# Mutating a nanobody against a Bradyrhizobium AlpA family protein

The starting design is a 122-residue nanobody (VHH) directed at an AlpA family phage regulatory protein from Bradyrhizobium, possibly a single domain of it. All structures and binding outcomes here are computed predictions, not laboratory measurements.

Target sequence: MLEMDDTRKGPRRMLRIEQVLELVPVGRTTLMRMIERKEFPSGHFISPNKRVWYEDEIELWQGSLPAESRRKKSAQRRAKAGQLR

Starting nanobody: QVQLVESGGGSAQPGGSLRLSCAVSGSDARIKIAGWFRQAPGKQRELVARIRAIDGDTNYADSVKGRFTISRDNGWNTVYLQSNSLKPEDSAVYYCNVLAEDSSGNYLGGYWGQGTQVTVSS

Computed backbone of the complex, before any changes:
């Protein structure tokens, strides 16, 4: 089926690390550590030294963030384990 | 790479319902999060709903809260969007996407398919 040129379906927007860091307010080293720990999307290489991310990947990742920190959960677990049982 | 194929769109009257399906294939990657996006003519793509794999937590755009429900089967082979109480403003092409970790440790999104058109008559 032919429709008019679907300009609404244009290419997915790619972001460079600098643009990602503007959206995800951490240091570059922290972001790279998050990638190593599989806590952030690994991205795609458009050339050997150029890593990019699709904007929709960042949007989904933002939706995956916990509301409560891991440090707080660990403290709650230790406090609960210390209670008389 | 995770492959995604959307289906279940079509025409509906206001107040009607459609169930959209997103077939997920292409590897034994572990899905971490899935979402539905939509794009109406002349508008930016927007995230409509997402579901987190680790705890099942869901979140919705304000415009669809209480009307749309995202879900999935046990194996994450299919992700659904149950779209109730449809309005003309819901007319758009709907796309699904996921973030998944493959066996090599890559954490990537899937390929967007052609989407599935939802048209709600005015």
């Amino acid at each position: 089926m032919l429709e008019m040129d679907d300009t609404r379906k244009g290419p997915r927007r790619m972001l460079r690390i600098e643009q990602v860091l503007e959206l995800v307010p951490v240091g570059r080293t922290t972001l790279m550590r998050m990638i190593e720990r599989k806590e952030f999307p690994s991205g795609h290489f458009i050339s050997p030294n150029k890593r990019v991310w699709y904007e929709d990947e960042i949007e989904l990742w933002q939706g995956s963030l916990p509301a409560e920190s891991r440090r707080k959960k660990s403290a709650q677990r230790r406090a609960k384990a210390g209670q008389l049982r | 790479q995770v492959q995604l194929v959307e289906s279940g769109g079509g025409s509906a009257q206001p107040g009607g319902s459609l169930r959209l399906s997103c077939a997920v294939s292409g590897s034994d990657a572990r899905i971490k999060i899935a979402g539905w996006f939509r794009q109406a003519p002349g508008k930016q793509r927007e995230l409509v709903a997402r579901i987190r794999a680790i705890d099942g937590d869901t979140n919705y755009a304000d415009s669809v809260k209480g009307r749309f429900t995202i879900s999935r089967d046990n194996g994450w082979n299919t992700v659904y969007l149950q779209s109730n109480s449809l309005k003309p403003e819901d007319s758009a092409v709907y796309y699904c996407n996921v973030l998944a970790e493959d066996s090599s440790g890559n954490y990537l999104g899937g390929y967007w398919g052609q989407g599935t058109q939802v048209t709600v008559s005015s």

Residues are numbered sequentially along each chain, not by an antibody scheme. The nanobody sits against a target helix, with its I33, F37, N97 and L99 gathered around target L60. Its CDR2 arginines, R50 and R52, meet target G63 to L65, while CDR3 follows the target loop from K38 to G43.

Each mutant is made from the running best and compared with it. Mutations are always in the nanobody.

## G35S

Q: G35 in CDR1 only grazes target L60. Is the G35S mutant a weaker or stronger partner for the target?

A: Weaker, the prediction says, and it has no reliable pose. There may be little room for a side chain here.

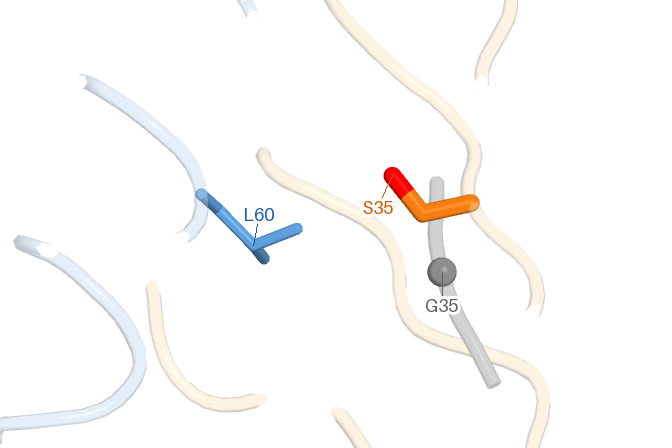
G35S beside target L60, with the old side chain gray, the new one orange and target residues blue, as in all the close-ups. Here and below, any dashes link polar atoms that lie close in one sampled model; the discussion ignores those that don't recur across predictions.

## L99R

Q: L99 in CDR3 rests against target P41, E57, L60 and W61. Would ordering L99R give me a better binder than I have now?

A: No, a worse one is predicted, with no convincing placement on the target. A long, charged side chain probably suits this mostly hydrophobic patch poorly, despite the nearby glutamate.

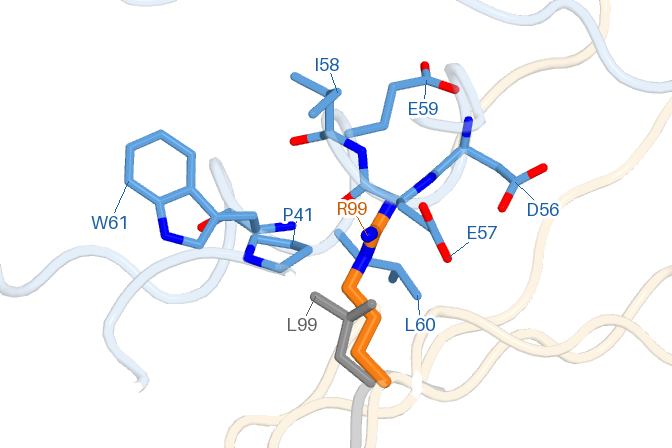
L99R laid onto the earlier design's pose, near target P41, E57, L60 and W61.

## R52F

Q: R52 in CDR2 lies against target S64 and hydrogen-bonds to the backbone of L65. Does R52F bind more tightly than the running best?

A: No, less tightly in the prediction, and its pose is uncertain. Phenylalanine cannot donate that hydrogen bond, which may explain the loss.

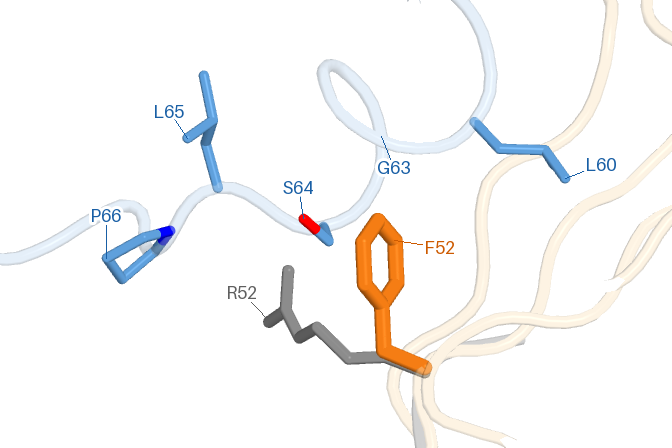
R52F laid onto the earlier design's pose, near target S64, L65 and P66.

## N106S and G110H

Q: In CDR3, N106 brushes target S42 and G110 brushes target R12. Does combining N106S and G110H help or hurt?

A: It hurts predicted binding, and no dependable pose emerges. Histidine may crowd the space that glycine leaves open, but the two mutations cannot be judged separately.

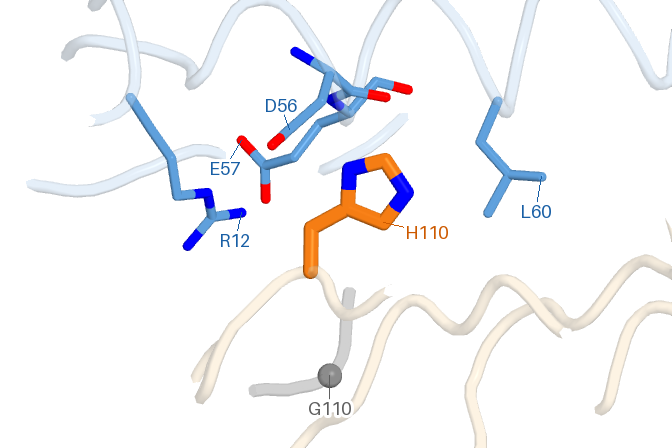
G110H with target R12, D56, E57 and L60.

## Y107E

Q: Y107 in CDR3 lies along target K38, E39, F40 and P41, and its backbone hydrogen-bonds to S42. Is Y107E a weaker or stronger partner?

A: Weaker, as modelled, with no trustworthy pose. Glutamate keeps the backbone groups, so the likely trouble is trading a broad aromatic ring for a negative charge.

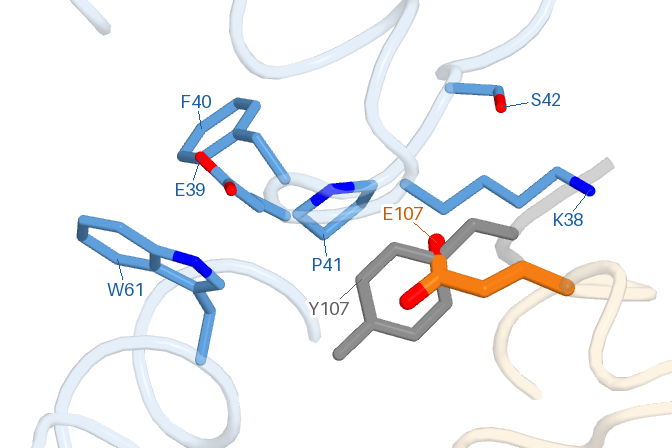
Y107E laid onto the earlier design's pose, beside target K38 to S42.

## G35S and E101D

Q: G35 in CDR1 lightly touches target L60, and E101 in CDR3 forms a salt bridge with target K38. Would ordering G35S with E101D give me a better binder?

A: No, a worse binder is expected, and its position is unresolved. G35S already fares worse alone, so this says little about shortening the acid at 101.

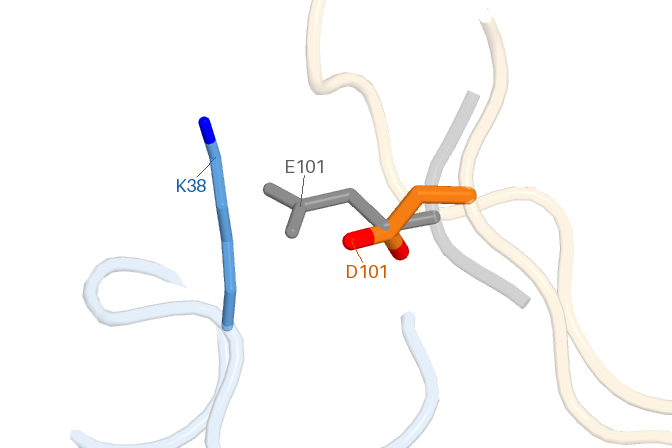
E101D laid onto the earlier design's pose, with target K38.

## I33H and Y107Q

Q: I33 in CDR1 contacts target L60, G63 and S64, while Y107 lines the target's K38 to S42 stretch. Does the I33H, Y107Q mutant bind more tightly than the running best?

A: No, it is predicted to bind less tightly and has no clear pose. Both mutations put more polar groups on packing surfaces, and either could be responsible. The starting design remains the running best.

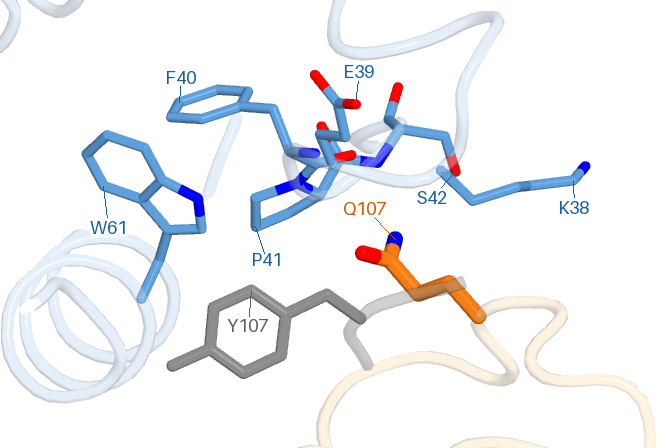
Y107Q with target K38 to S42 and W61.

## K32W and D57H

Q: K32 in CDR1 just reaches target K38, and the nanobody's D57 in CDR2 has no lasting target contact. Does combining K32W and D57H help or hurt?

A: It helps predicted binding, and both mutations are carried forward. W32 settles against target E39, F40, P41 and W61, and H57 meets target P66.

The pose shifts. Nanobody I33 gains target W61, R52 gains P66, and the S104 backbone hydrogen-bonds to K38. Nanobody N97 loses its hydrogen bond to target D56, and Y107 leaves E39 and F40. Tryptophan plausibly suits this ring-rich patch better than lysine, though neither mutation is tested alone.

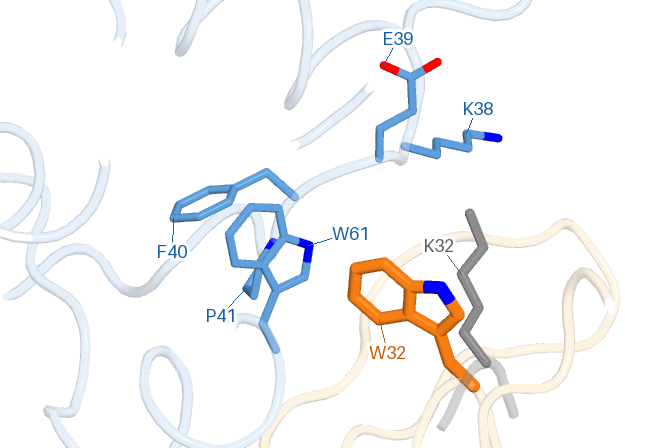
K32W with target K38, E39, F40, P41 and W61.

## Y107F

Q: Y107 now sits against target P41 and E57 and hydrogen-bonds to E57. Is Y107F a weaker or stronger partner?

A: Much stronger, by prediction, and it becomes the running best. F107 contacts target P41, S42 and E57 without the hydrogen bond. Elsewhere, nanobody R45 comes close to the like-charged target R8.

The ring seems to be what counts, consistent with the poorer glutamate and glutamine mutants. Removing the hydroxyl may let it seat better, although the contacts hardly explain so large a gain.

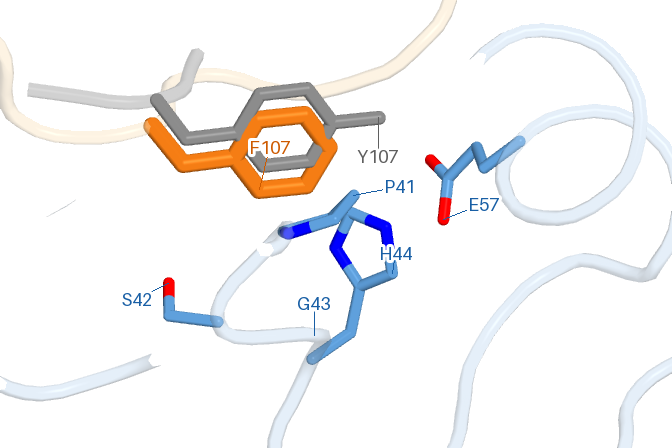
Y107F with target P41, S42, G43, H44 and E57.

## G110A

Q: The backbone of G110 in CDR3 now hydrogen-bonds to target R12 and E57. Would ordering G110A give me a better binder?

A: No, a far worse one is predicted. A110 only skims target E57 and L60, and the pose moves. Nanobody W32 and I33 both lose target W61, and I33 also loses L60. New contacts from W32 to target K38 and from I54 to target E39 apparently do not compensate.

Even a methyl group seems to disrupt the close backbone approach that glycine allows, which also fits the earlier mutant containing G110H.

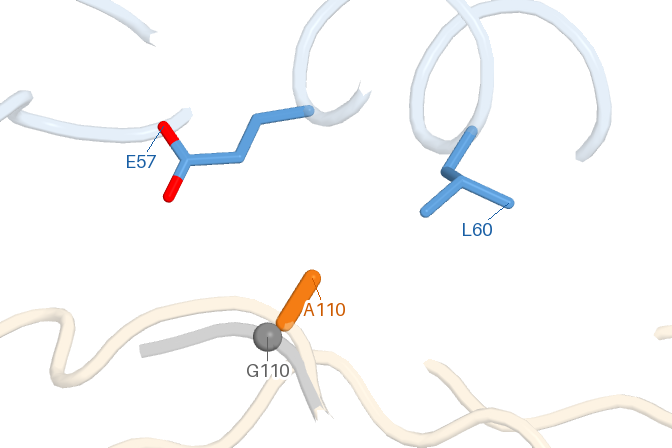
G110A near target E57 and L60, with the old binder laid onto the new pose.

## D55S

Q: D55 in CDR2 makes no persistent contact with the target. Does D55S bind more tightly than the running best?

A: Yes, more tightly in the prediction, so D55S is kept. S55 itself only grazes target Q83. However, nanobody W32 gains target R85, and R52 gives up P66 while gaining hydrogen bonds to target S64 and the L84 backbone. Nanobody R45 also moves away from target R8.

The benefit looks indirect: removing an acid near R52 may free that arginine to engage the target.

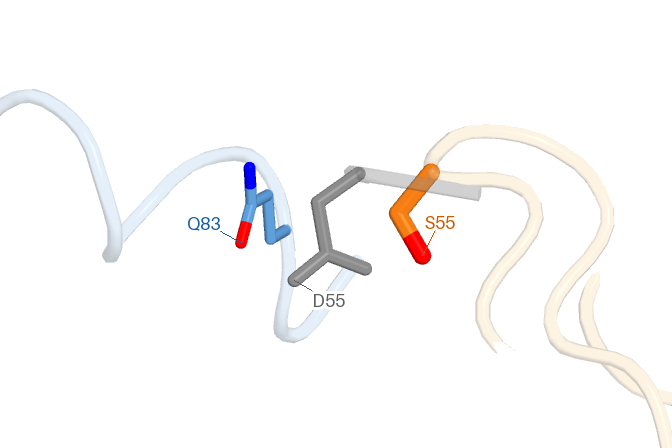
D55S with target Q83.

## V98M

Q: V98 in CDR3 makes only glancing contact with target L60. Does V98M help or hurt?

A: It hurts predicted binding badly, leaving no credible pose. Valine's slight contact does not explain this. The longer side chain may disturb neighboring nanobody residues in this particular design.

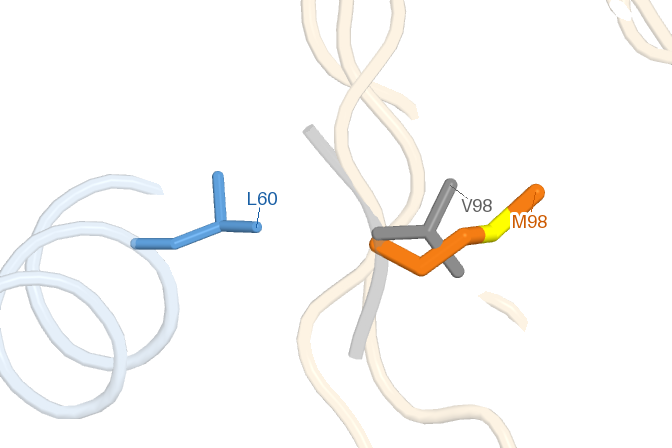
V98M laid onto the earlier design's pose, with target L60.

## G56D

Q: G56 in CDR2 has no regular contact with the target. Is G56D a weaker or stronger partner?

A: Weaker, as computed. The new aspartate also stays clear of the target, but nanobody R52 loses its packing and hydrogen bond with target L84. The loop may prefer glycine's flexibility, or an added acid may draw R52 away.

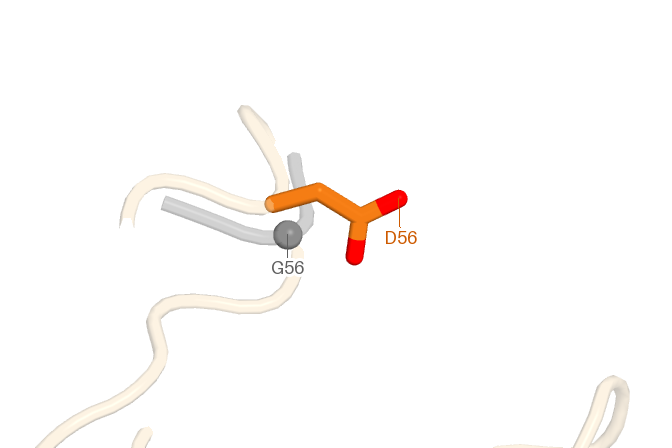
G56D, with no target residue close enough to be drawn.

## E101T

Q: E101 in CDR3 now forms a salt bridge with target R85. Would ordering E101T give me a better binder?

A: No, a roughly equivalent one is predicted, and the running best stands. T101 has no stable target contact. Nanobody W32 loses target R85 and R52 loses its hydrogen bond to L84, but nanobody R30 also no longer sits near the like-charged R85.

That relief may offset the losses, or these contacts at the target's tail may simply contribute little. If so, losing the L84 bond cannot fully explain G56D.

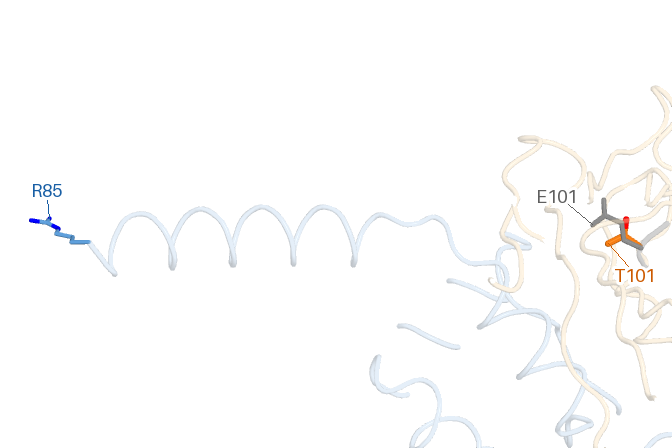
E101T with target R85.

## R52K and F107D

Q: R52 in CDR2 contacts and hydrogen-bonds to target S64 and L84, while F107 in CDR3 rests on target P41, S42 and E57. Does the R52K, F107D mutant bind more tightly than the running best?

A: No, far less tightly by prediction, and it cannot be placed with confidence. Lysine keeps the charge but lacks arginine's spread of hydrogen-bond donors. Aspartate removes a ring and could repel target E57. Either or both may account for the drop.

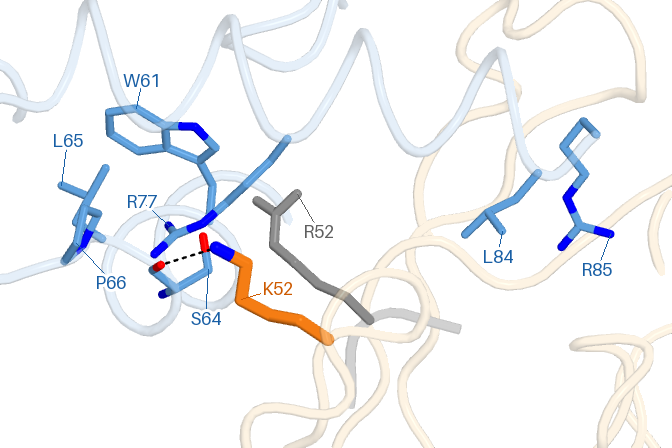
R52K with target S64, L65, P66, L84 and R85.

## R50T and V98M

Q: R50 in CDR2 lies against target L60, G63 and S64 and hydrogen-bonds to the G63 backbone, while V98 in CDR3 grazes L60. Does combining R50T and V98M help or hurt?

A: Neither: predicted binding is about the same, and the pair is not kept. T50 retains the G63 bond and S64 contact, while M98 scarcely touches L60. In the framework, F37 moves from target L60 to E59, R45 forms a salt bridge with E59, and L47 meets G63.

Since V98M alone fares far worse, R50T appears to compensate, perhaps by making room for this rearrangement. Its effect alone is unknown.

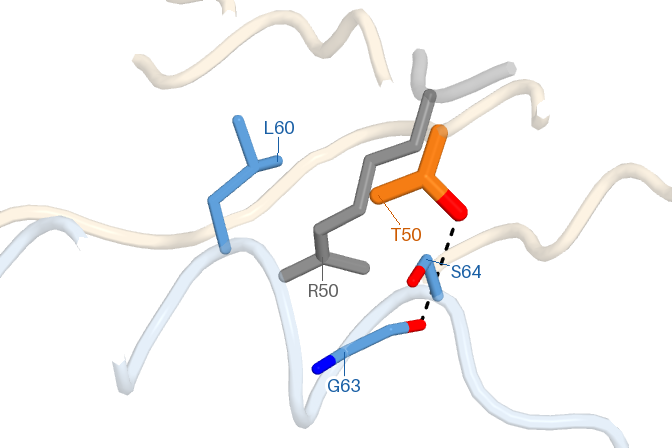
R50T with target L60, G63 and S64.

## R52P

Q: R52 in CDR2 spans target S64 and L84, hydrogen-bonding to both. Is R52P a weaker or stronger partner?

A: Far weaker in the prediction, with no settled pose. Proline offers neither the reach nor the donors of arginine, and it may also distort CDR2.

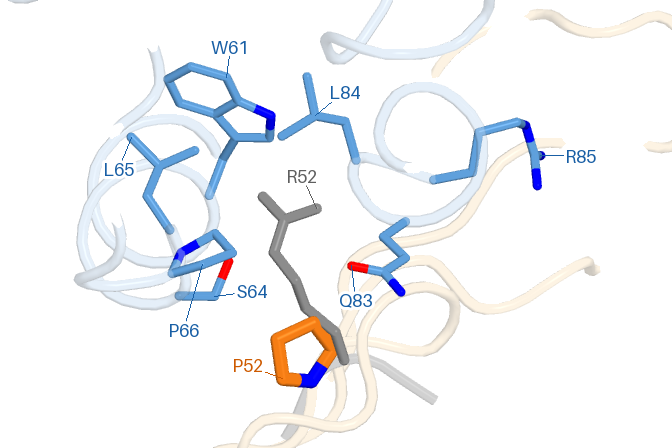
R52P laid onto the earlier design's pose, near target S64, L65, P66 and L84.

## The overall best design

The best design carries K32W, D55S, D57H and Y107F. It is predicted to bind far better than the start, with a confidently modelled interface.

Final nanobody: QVQLVESGGGSAQPGGSLRLSCAVSGSDARIWIAGWFRQAPGKQRELVARIRAISGHTNYADSVKGRFTISRDNGWNTVYLQSNSLKPEDSAVYYCNVLAEDSSGNFLGGYWGQGTQVTVSS

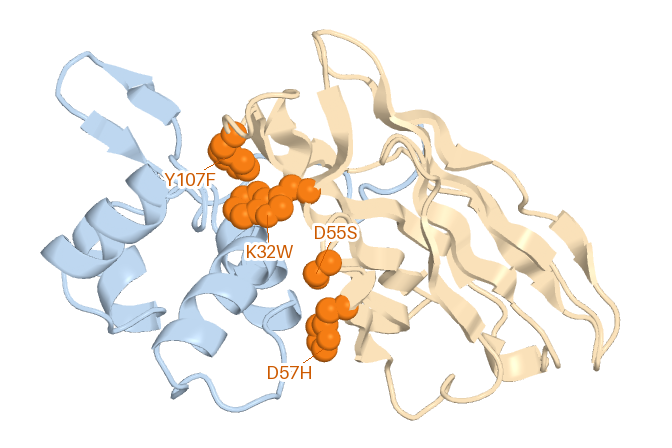
The whole final complex, with the target pale blue, the binder pale orange and the side chains that differ from the start as orange spheres.

## What this target wants from a binder

The predictions favor hydrophobic cover over target P41, L60 and W61, supplied by nanobody W32, I33, L99 and F107. Position 107 does best with a plain aromatic ring. W32 also covers target F40, though it shares credit with H57, which rests on target P66.

Around target G63 and S64, the predictions favor hydrogen-bond donors. Arginine is preferred at nanobody position 52, where every mutant with a replacement fares worse, while threonine can serve at 50 alongside M98. Nanobody G110 brings its backbone up to target R12 and E57 and is best left as glycine, as are G35 and G56.

The predictions argue against arginine at nanobody position 99, acids at 55, 56 and 107, and V98M on its own. Polar contacts are not all equally valuable: the salt bridge from nanobody E101 appears dispensable, and predicted binding improves greatly when position 107 gives up its hydroxyl and keeps its ring.